# Fitting an antibody to the small subunit of exodeoxyribonuclease 7

A helical surface that mixes greasy and charged side chains poses a chemical problem: a binder must cover the nonpolar parts without stranding polar groups away from water. The target here, the exodeoxyribonuclease 7 small subunit of Phoenicibacter congonensis, presents such a surface.

Target sequence: MAEEKETKTFNELYASLEEVINKLEAGNLELEQSLNEYSKGVKIVAELQSKLDASEVMIKELAGEIDKDTDSGSSTISHS

Starting antibody Fv: VH: EVQLLESGGGLVQPGGSLRLSCAASGFTVSKHLMAWVRQAPGKGLEWVSLLTGKGGNAYYADSVKGRFTISRDNSKNTLFLQMNRLRVEDTAVYFCVRLSFILSVGGDLWGRGTLVTVSS VL: DIQMTQSPSTLSASVGDRVTMTCRASQTVEKYLAWYQQKPGKAPKLLIYQASTLLSGIPSRFSGSGSGTEFTLTISSLQPDDVATYYCQQLYEGSTFGLGTKVEIK

Here is the predicted structure of the unmutated complex.
């Protein structure tokens, strides 16, 4: 039995978030279970935000340039 | 301005009923997961009920199931908690809460609360 | 259920003191921990989320640290406006709150 941590794609995470929302909207949970689904959604959103940051870095690397005259505008999601 | 304002608390005898209201402004209640959370005097915070945004489906803590009903009126942008067969242990400040996925918290907007006292 | 234990239950300090309080989870909550401030007669107010991220508009004297099962909220220089009860909340598996740490000025 092999359990390896796989990195989900943005689309897979988005689909997982939709599934969480659908389970919450179905109305067939106990309160504790509904809070479990909510917390699952929270973790998925955190992962989606992390992928957006990672995508920005990958795009800059693929472009083959680091703009040395510009401070990295790291901004953003985690600080706003 | 974005806010929640509860009303309808008061003093009631055991076995009585109260209806709490939570008026929302600055956002549409039916687009969010909404909750009631209560805090007994000198105690911590306890989840009471959730209401889903789109489907309007309700969830209840075991301690209130069958006695409390969460609902909303979309035309008034208002959330309600109908509380029947009240018990002394239901005495608490009741907060209306909007939940958010983004801040990793179970409540990004809270009302001021309304006090419910159940006493003979 | 993940239980959240806060200590001390009451903390008494002087204006200007550095104060720390702790929140311990019965199992890992990774970084999914928030800190709230509740002043008497008011609703809880979010201070910190994801263990250490200070919400915009909250004074920089507040800071959070920790991950897994042990978390700390620190006020670097206690002010009279900081008299409140402080709650931690996990959102890793469901959501549960600690019982709070009451901070007083002596």
């Amino acid at each position: 039995m092999a359990e390896e941590k796989e990195t989900k794609t943005f689309n897979e995470l988005y689909a997982s978030l939709e599934e969480v929302i659908n389970k919450l909207e179905a109305g067939n949970l106990e309160l504790e279970q509904s809070l479990n689904e909510y917390s699952k959604g929270v973790k998925i959103v955190a992962e989606l935000q992390s992928k957006l940051d990672a995508s920005e870095v990958m795009i800059k690397e693929l472009a083959g340039e680091i703009d040395k005259d510009t401070d990295s505008g790291s901004s953003t999601i985690s600080h706003s | 301005e974005v806010q929640l304002l509860e009303s309808g608390g008061g003093l009631v005898q055991p076995g009585g009923s109260l209806r709490l209201s939570c008026a929302a402004s600055g956002f549409t209640v039916s687009k969010h997961l909404m909750a009631w959370v209560r805090q007994a005097p000198g105690k911590g915070l306890e989840w009471v009920s959730l209401l889903t945004g789109k489907g309007g489906n309700a969830y209840y803590a075991d301690s209130v199931k069958g006695r409390f009903t969460i609902s909303r009126d979309n035309s008034k942008n208002t959330l309600f908690l109908q509380m029947n067969r009240l018990r002394v242990e239901d005495t608490a400040v009741y907060f209306c809460v909007r939940l958010s996925f983004i801040l990793s918290v179970g409540g990004d907007l809270w009302g001021r609360g309304t006090l419910v006292t159940v006493s003979s | 259920d993940i239980q959240m234990t806060q200590s001390p239950s009451t903390l008494s300090a002087s204006v200007g003191d550095r104060v720390t309080m702790t929140c311990r989870a019965s199992q890992t909550v990774e970084k999914y921990l928030a800190w709230y401030q509740q002043k008497p007669g008011k609703a809880p107010k979010l201070l910190i989320y994801q263990a250490s991220t200070l919400l915009s508009g909250i004074p920089s004297r507040f800071s959070g640290s920790g991950s897994g099962t042990e978390f700390t909220l620190t006020i670097s220089s206690l002010q009279p406006d900081d008299v409140a009860t402080y709650y931690c909340q996990q959102l890793y598996e469901g959501s549960t709150f600690g019982l709070g740490t009451k901070v007083e000025i002596k």

The prefixes H: and L: mark the antibody's heavy and light chains, each numbered sequentially, and unprefixed residues belong to the target. All structures and outcomes are computed predictions, with none checked by experiment.

## Tryptophan in place of H:Ser100, phenylalanine in place of L:Leu91

What do these aromatic rings do in CDR-H3 and CDR-L3?

The variant ranks worse than the starting design. H:Trp100 keeps serine's backbone hydrogen bond to Tyr38, but L:Phe91 trades leucine's contacts with Tyr38 and Ser39 for Val42, and L:Tyr92 stops packing against Lys43. The added bulk may fit poorly, though neither edit is isolated.

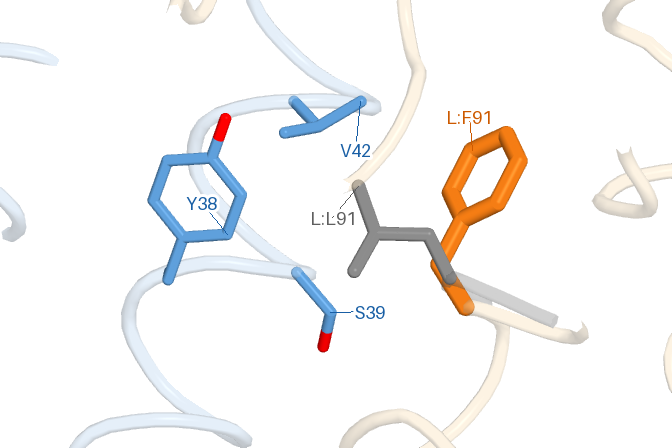
Phenylalanine (orange) in place of L:Leu91 (gray), with target Tyr38, Ser39 and Val42 in blue. In every panel, a dashed line is a polar contact in that particular model; some don't hold up in repeat predictions, and the text doesn't count them.

## Arginine in place of H:Lys31

Does the kind of positive side chain matter in CDR-H1?

Arginine ranks better and enters the running best. Lysine has no lasting contact, whereas arginine lies against Glu65 and Ile66 and hydrogen-bonds to the Ile66 backbone. Nearby, H:Thr28 bonds to Asp67 and H:His32 meets Glu65. The broad guanidinium group may help engage this acidic stretch.

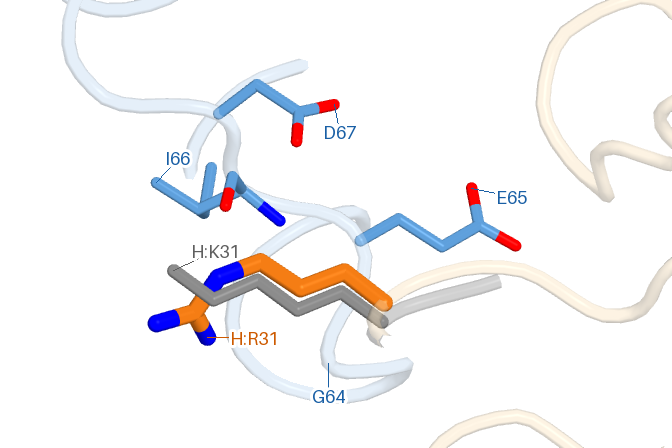
Arginine in place of H:Lys31 beside target Glu65, Ile66 and Asp67, with the old binder overlaid on the new pose.

## Alanine in place of H:Val105

What follows from trimming this CDR-H3 side chain?

The ranking is about the same, so the edit is not kept. Both residues bond to Tyr38 through their backbone, which may explain the tolerance. The hydrogen bonds from H:Thr28 to Asp67 and from H:Arg31 to Ile66 disappear without evident cost.

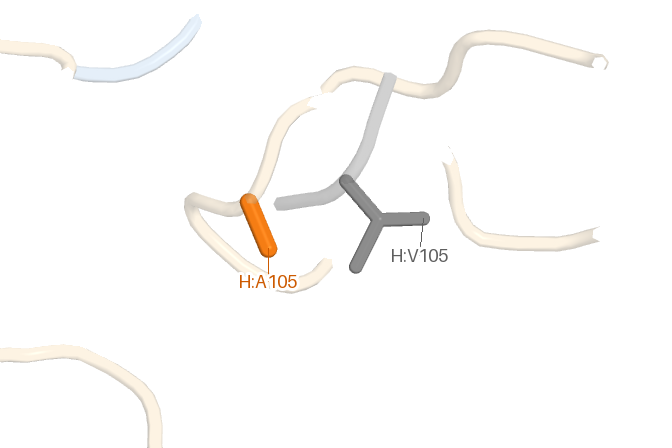
Alanine in place of H:Val105, with no target residue near enough to draw.

## Tyrosine in place of H:Gly56, isoleucine in place of H:Tyr59

How does CDR-H2 respond to gaining one ring and losing another?

This pair ranks worse than the running best. H:Tyr56, like glycine, only grazes Glu25. H:Ile59 retains Leu31 and Ser34 and reaches Glu30, but gives up tyrosine's packing against Gly27 and Leu29 and its hydrogen bonds to the Leu24 and Gly27 backbone. That loss is a plausible cause, although the edits are not separated.

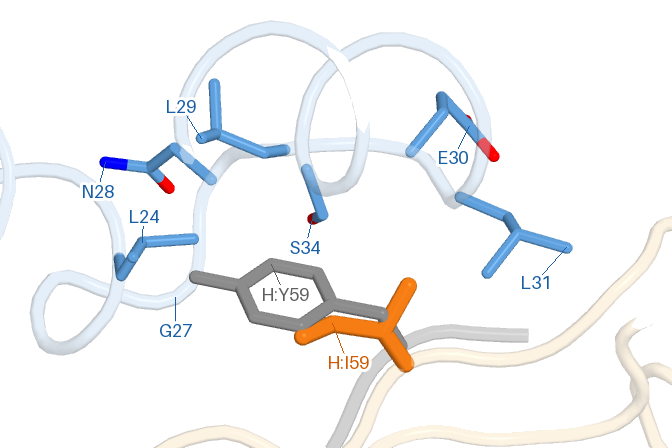
Isoleucine in place of H:Tyr59, with target Leu24, Gly27 through Leu31, and Ser34.

## Lysine in place of H:Ser100

How does a positive charge fare here in CDR-H3?

It ranks worse. The backbone bond to Tyr38 survives, but serine's hydrogen bond to Glu65 goes, and lysine forms no salt bridge in return. CDR-H1 also loses bonds to Ile66 and Asp67, though that loss is tolerated with H:Ala105. A small side chain may simply fit best, consistent with the tryptophan variant.

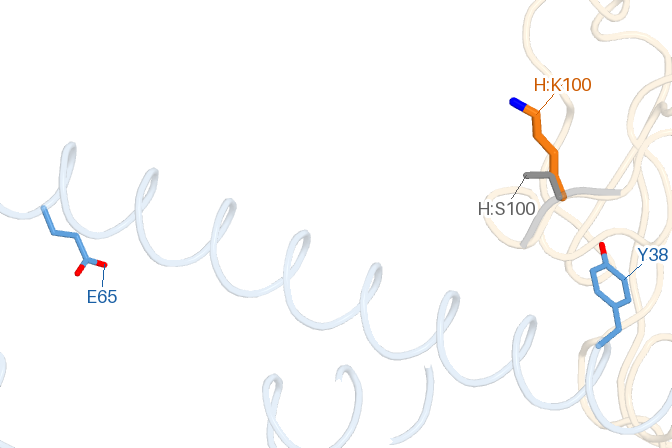
Lysine in place of H:Ser100, with target Tyr38 and Glu65.

## Histidine in place of H:Tyr59

What happens with a smaller polar ring in CDR-H2?

The design ranks worse. Histidine keeps tyrosine's packing partners and its bond to the Leu24 backbone, but bonds to Ser34 and the Leu29 backbone instead of Gly27. Since it remains well connected, the contacts do not clearly explain the drop. Tyrosine's reach to Gly27 may matter, as isoleucine also lacks that bond.

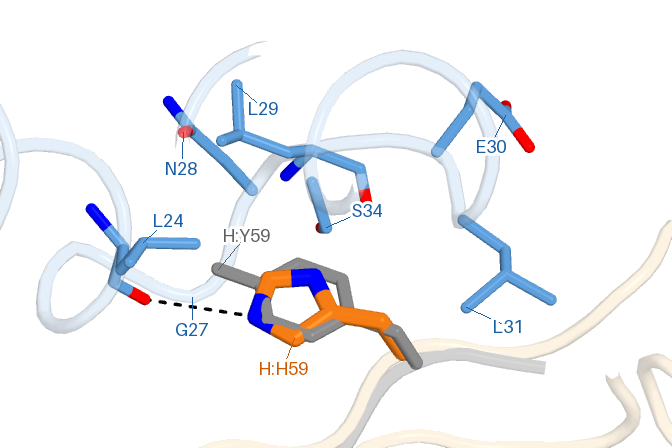
Histidine in place of H:Tyr59, with target Leu24, Gly27 through Leu31, and Ser34.

## Leucine in place of H:Phe101

Does it matter whether this CDR-H3 residue is aromatic?

Leucine ranks about level with the running best, and phenylalanine stays. The smaller residue loses Ile21, Val45 and Ala63, but still covers Tyr38, Gly41 and Val42 and adds a backbone bond to Tyr38. Nonpolar cover of this central patch appears sufficient.

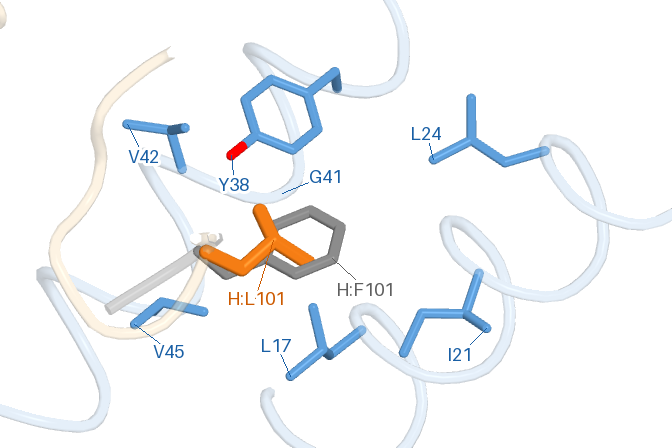
Leucine in place of H:Phe101, with target Ile21, Tyr38, Gly41, Val42 and Val45.

## Threonine in place of L:Ser95

What does an extra methyl group do in CDR-L3?

The ranking hardly moves, and serine remains. Threonine rests against Leu35, which serine only brushes, and H:Thr52 gains contact with Leu24. These additions are apparently too modest to matter.

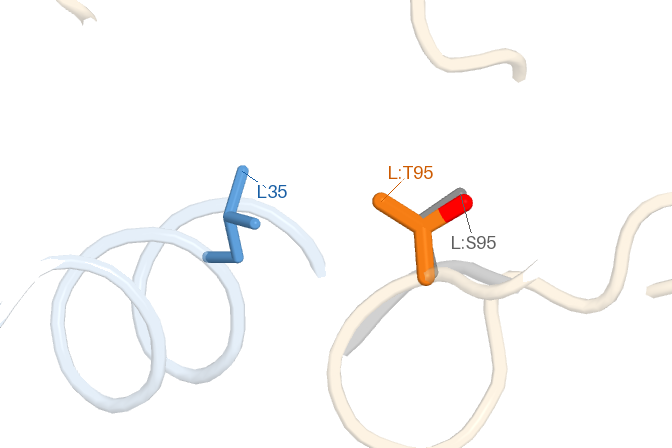
Threonine in place of L:Ser95, with target Leu35.

## Arginine in place of H:His32, phenylalanine in place of L:Tyr32

What comes of adding charge to CDR-H1 while removing a hydroxyl from CDR-L1?

The variant ranks about the same, so neither edit is carried forward. H:Arg32 exchanges histidine's hydrogen bond to Asp67 for a salt bridge with Glu65, and L:Phe32 extends its packing from Lys43 to Val42 and Ala46. Meanwhile H:Leu50 loses Leu31 and Leu35, so gains and losses may cancel.

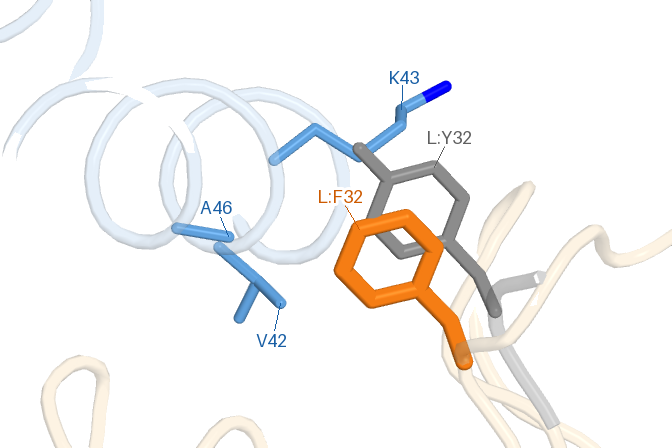
Phenylalanine in place of L:Tyr32, with target Val42, Lys43 and Ala46.

## Valine in place of H:Asn57, alanine in place of H:Val105

How does a nonpolar CDR-H2 edit combine with the CDR-H3 trim?

Together they rank better, and both join the running best. H:Val57 leans on Glu25, replacing asparagine's bond to the Glu25 backbone and its contact with Gly27. H:Thr52 gains Leu24, H:Ile102 loses Glu56, and H:Ala105 now lacks the backbone bond to Tyr38. Alanine alone is neutral, which suggests a role for H:Val57 or for the combination.

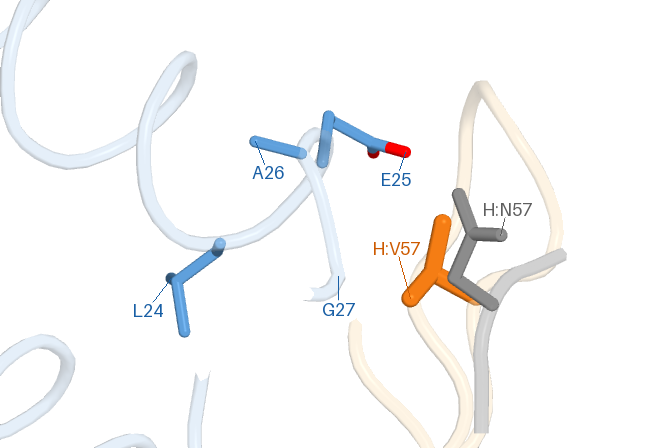
Valine in place of H:Asn57, with target Leu24 through Gly27.

## Leucine in place of H:Lys54, arginine in place of H:Phe101

What if CDR-H2 loses a positive charge and CDR-H3 gains one?

The result ranks far worse. H:Leu54 preserves lysine's backbone bond to Glu25. H:Arg101, however, merely skims Val45, abandoning phenylalanine's packing across Tyr38, Gly41, Val42 and Ala63 and its backbone bond to Glu65. Given that leucine is tolerated there, charge on a nonpolar patch is the likelier cause, though it is not tested alone.

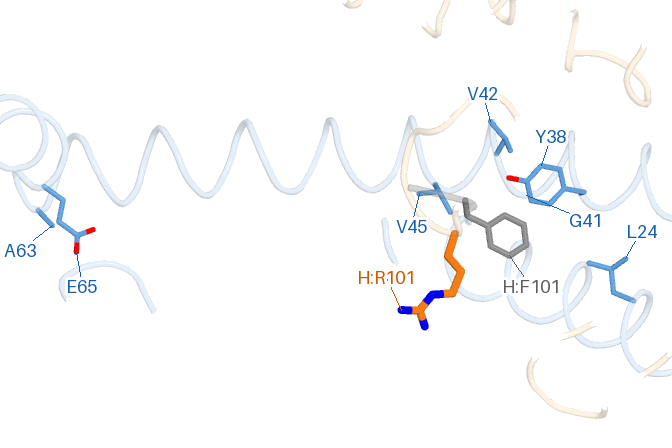
Arginine in place of H:Phe101, with target Tyr38, Gly41, Val42, Val45, Ala63 and Glu65.

## Phenylalanine in place of L:Tyr32

How does this CDR-L1 edit behave by itself?

It ranks on a par with the running best and is set aside. Phenylalanine again adds Val42 and Ala46 to tyrosine's Lys43 contact, and the H:Ile102 backbone bonds to Gln49. The hydroxyl seems dispensable, yet the extra contacts bring no predicted advantage.

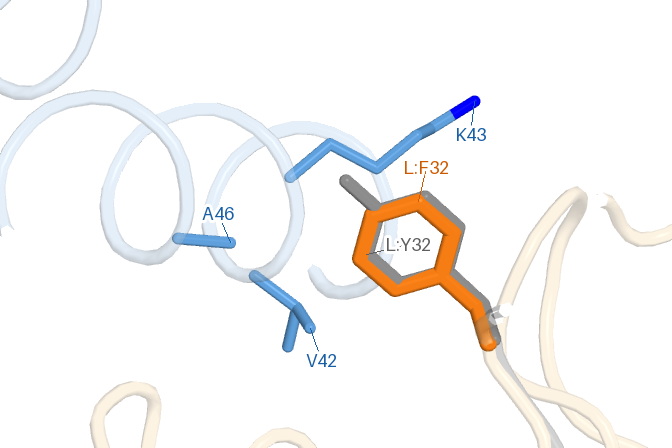
Phenylalanine in place of L:Tyr32, beside target Val42, Lys43 and Ala46.

## Leucine in place of H:Asp108

What happens when a CDR-H3 acid becomes nonpolar?

This variant ranks better and becomes the running best. Aspartate has no stable target partner, while leucine settles against Tyr38. Packing also spreads elsewhere: H:Leu33 meets Leu24, H:Phe101 meets Val20, and H:Leu103 meets Val42. Replacing a carboxylate, which is costly to bury, plausibly lets the nonpolar surfaces close together.

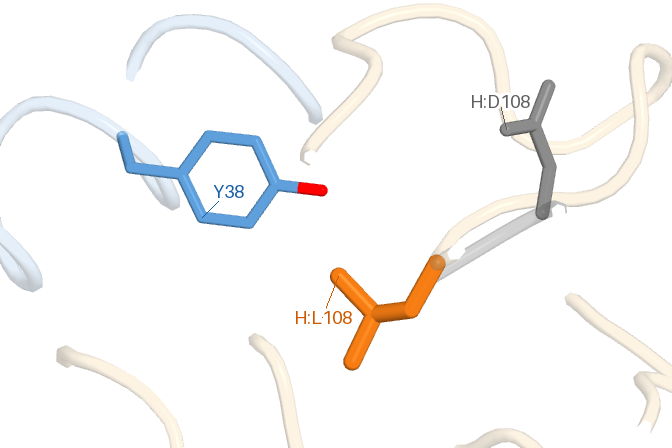
Leucine in place of H:Asp108, with target Tyr38.

## Arginine in place of H:Leu99, phenylalanine in place of L:Gly94

How do charge in CDR-H3 and bulk in CDR-L3 fare together?

They rank far worse. In the running best, H:Leu99 touches Tyr38 and the L:Gly94 backbone bonds to Asn36 and Ser39. The variant cannot be placed reliably on the target, so its contacts are unknown. Buried charge, crowding at the glycine site, or both could be responsible.

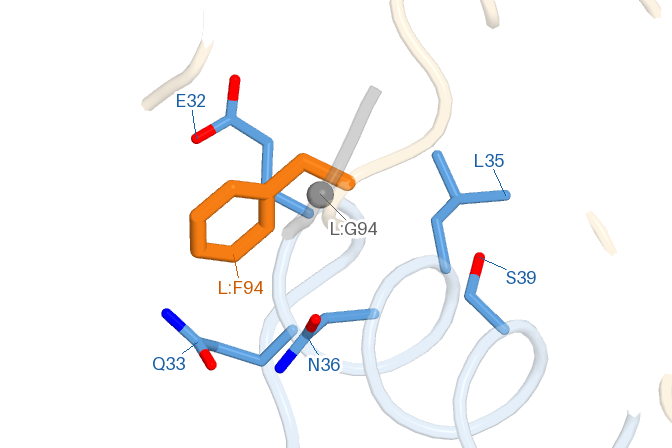
Phenylalanine in place of L:Gly94, with target Glu32, Leu35, Asn36 and Ser39.

## Asparagine in place of H:Val57

What does restoring the original CDR-H2 amide do?

The ranking is essentially unchanged, and valine stays. Asparagine replaces valine's Glu25 packing with bonds to the Glu25 and Ala26 backbone and contact with Gly27, while H:Thr52 loses Leu24. The arrangements seem comparable here, so the earlier paired gain cannot be credited to valine alone.

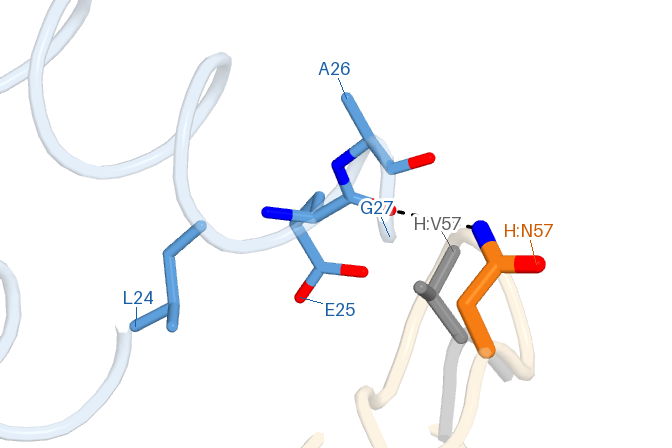
Asparagine in place of H:Val57, with target Leu24 through Gly27.

## The overall best design

The best design carries arginine in place of H:Lys31, valine in place of H:Asn57, alanine in place of H:Val105 and leucine in place of H:Asp108. It ranks far better than the start, and its interface is predicted with confidence.

Its sequence: VH: EVQLLESGGGLVQPGGSLRLSCAASGFTVSRHLMAWVRQAPGKGLEWVSLLTGKGGVAYYADSVKGRFTISRDNSKNTLFLQMNRLRVEDTAVYFCVRLSFILSAGGLLWGRGTLVTVSS VL: DIQMTQSPSTLSASVGDRVTMTCRASQTVEKYLAWYQQKPGKAPKLLIYQASTLLSGIPSRFSGSGSGTEFTLTISSLQPDDVATYYCQQLYEGSTFGLGTKVEIK

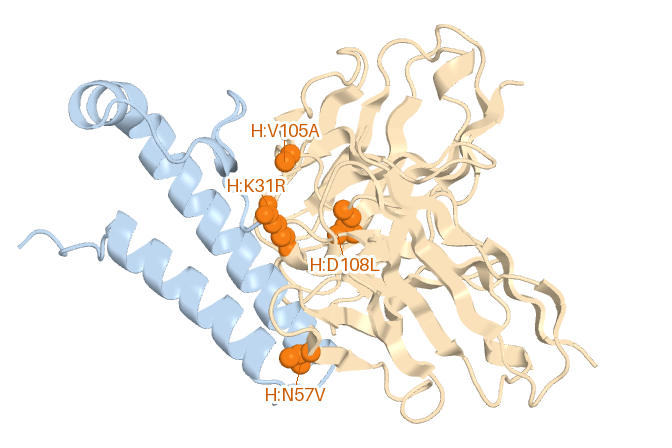
The whole final complex, with the target pale blue, the binder pale orange and side chains that differ from the start as orange spheres.

## What this target wants

The predictions favor nonpolar cover around Tyr38 and Val42, supplied by H:Leu99, H:Phe101, H:Leu103, H:Leu108 and L:Leu91, with leucine also acceptable at H:101. Around that core they favor tyrosine at H:59, bonding to the Leu24 and Gly27 backbone, and a small residue at H:100. CDR-H2 hydrogen-bonds to Glu25, the L:Gly94 backbone meets Asn36 and Ser39, and H:Lys65 pairs with Glu30.

Arginine is preferred to lysine at H:31, although its contacts do not persist in the final model. Positions H:57, H:105, L:32 and L:95 accept the alternatives tried.

The predictions argue against histidine at H:59, lysine at H:100 and aspartate at H:108. Paired edits suggest, less certainly, avoiding isoleucine at H:59, aromatic bulk at L:91 or L:94, and arginine at H:99 or H:101, where charge would face the nonpolar core.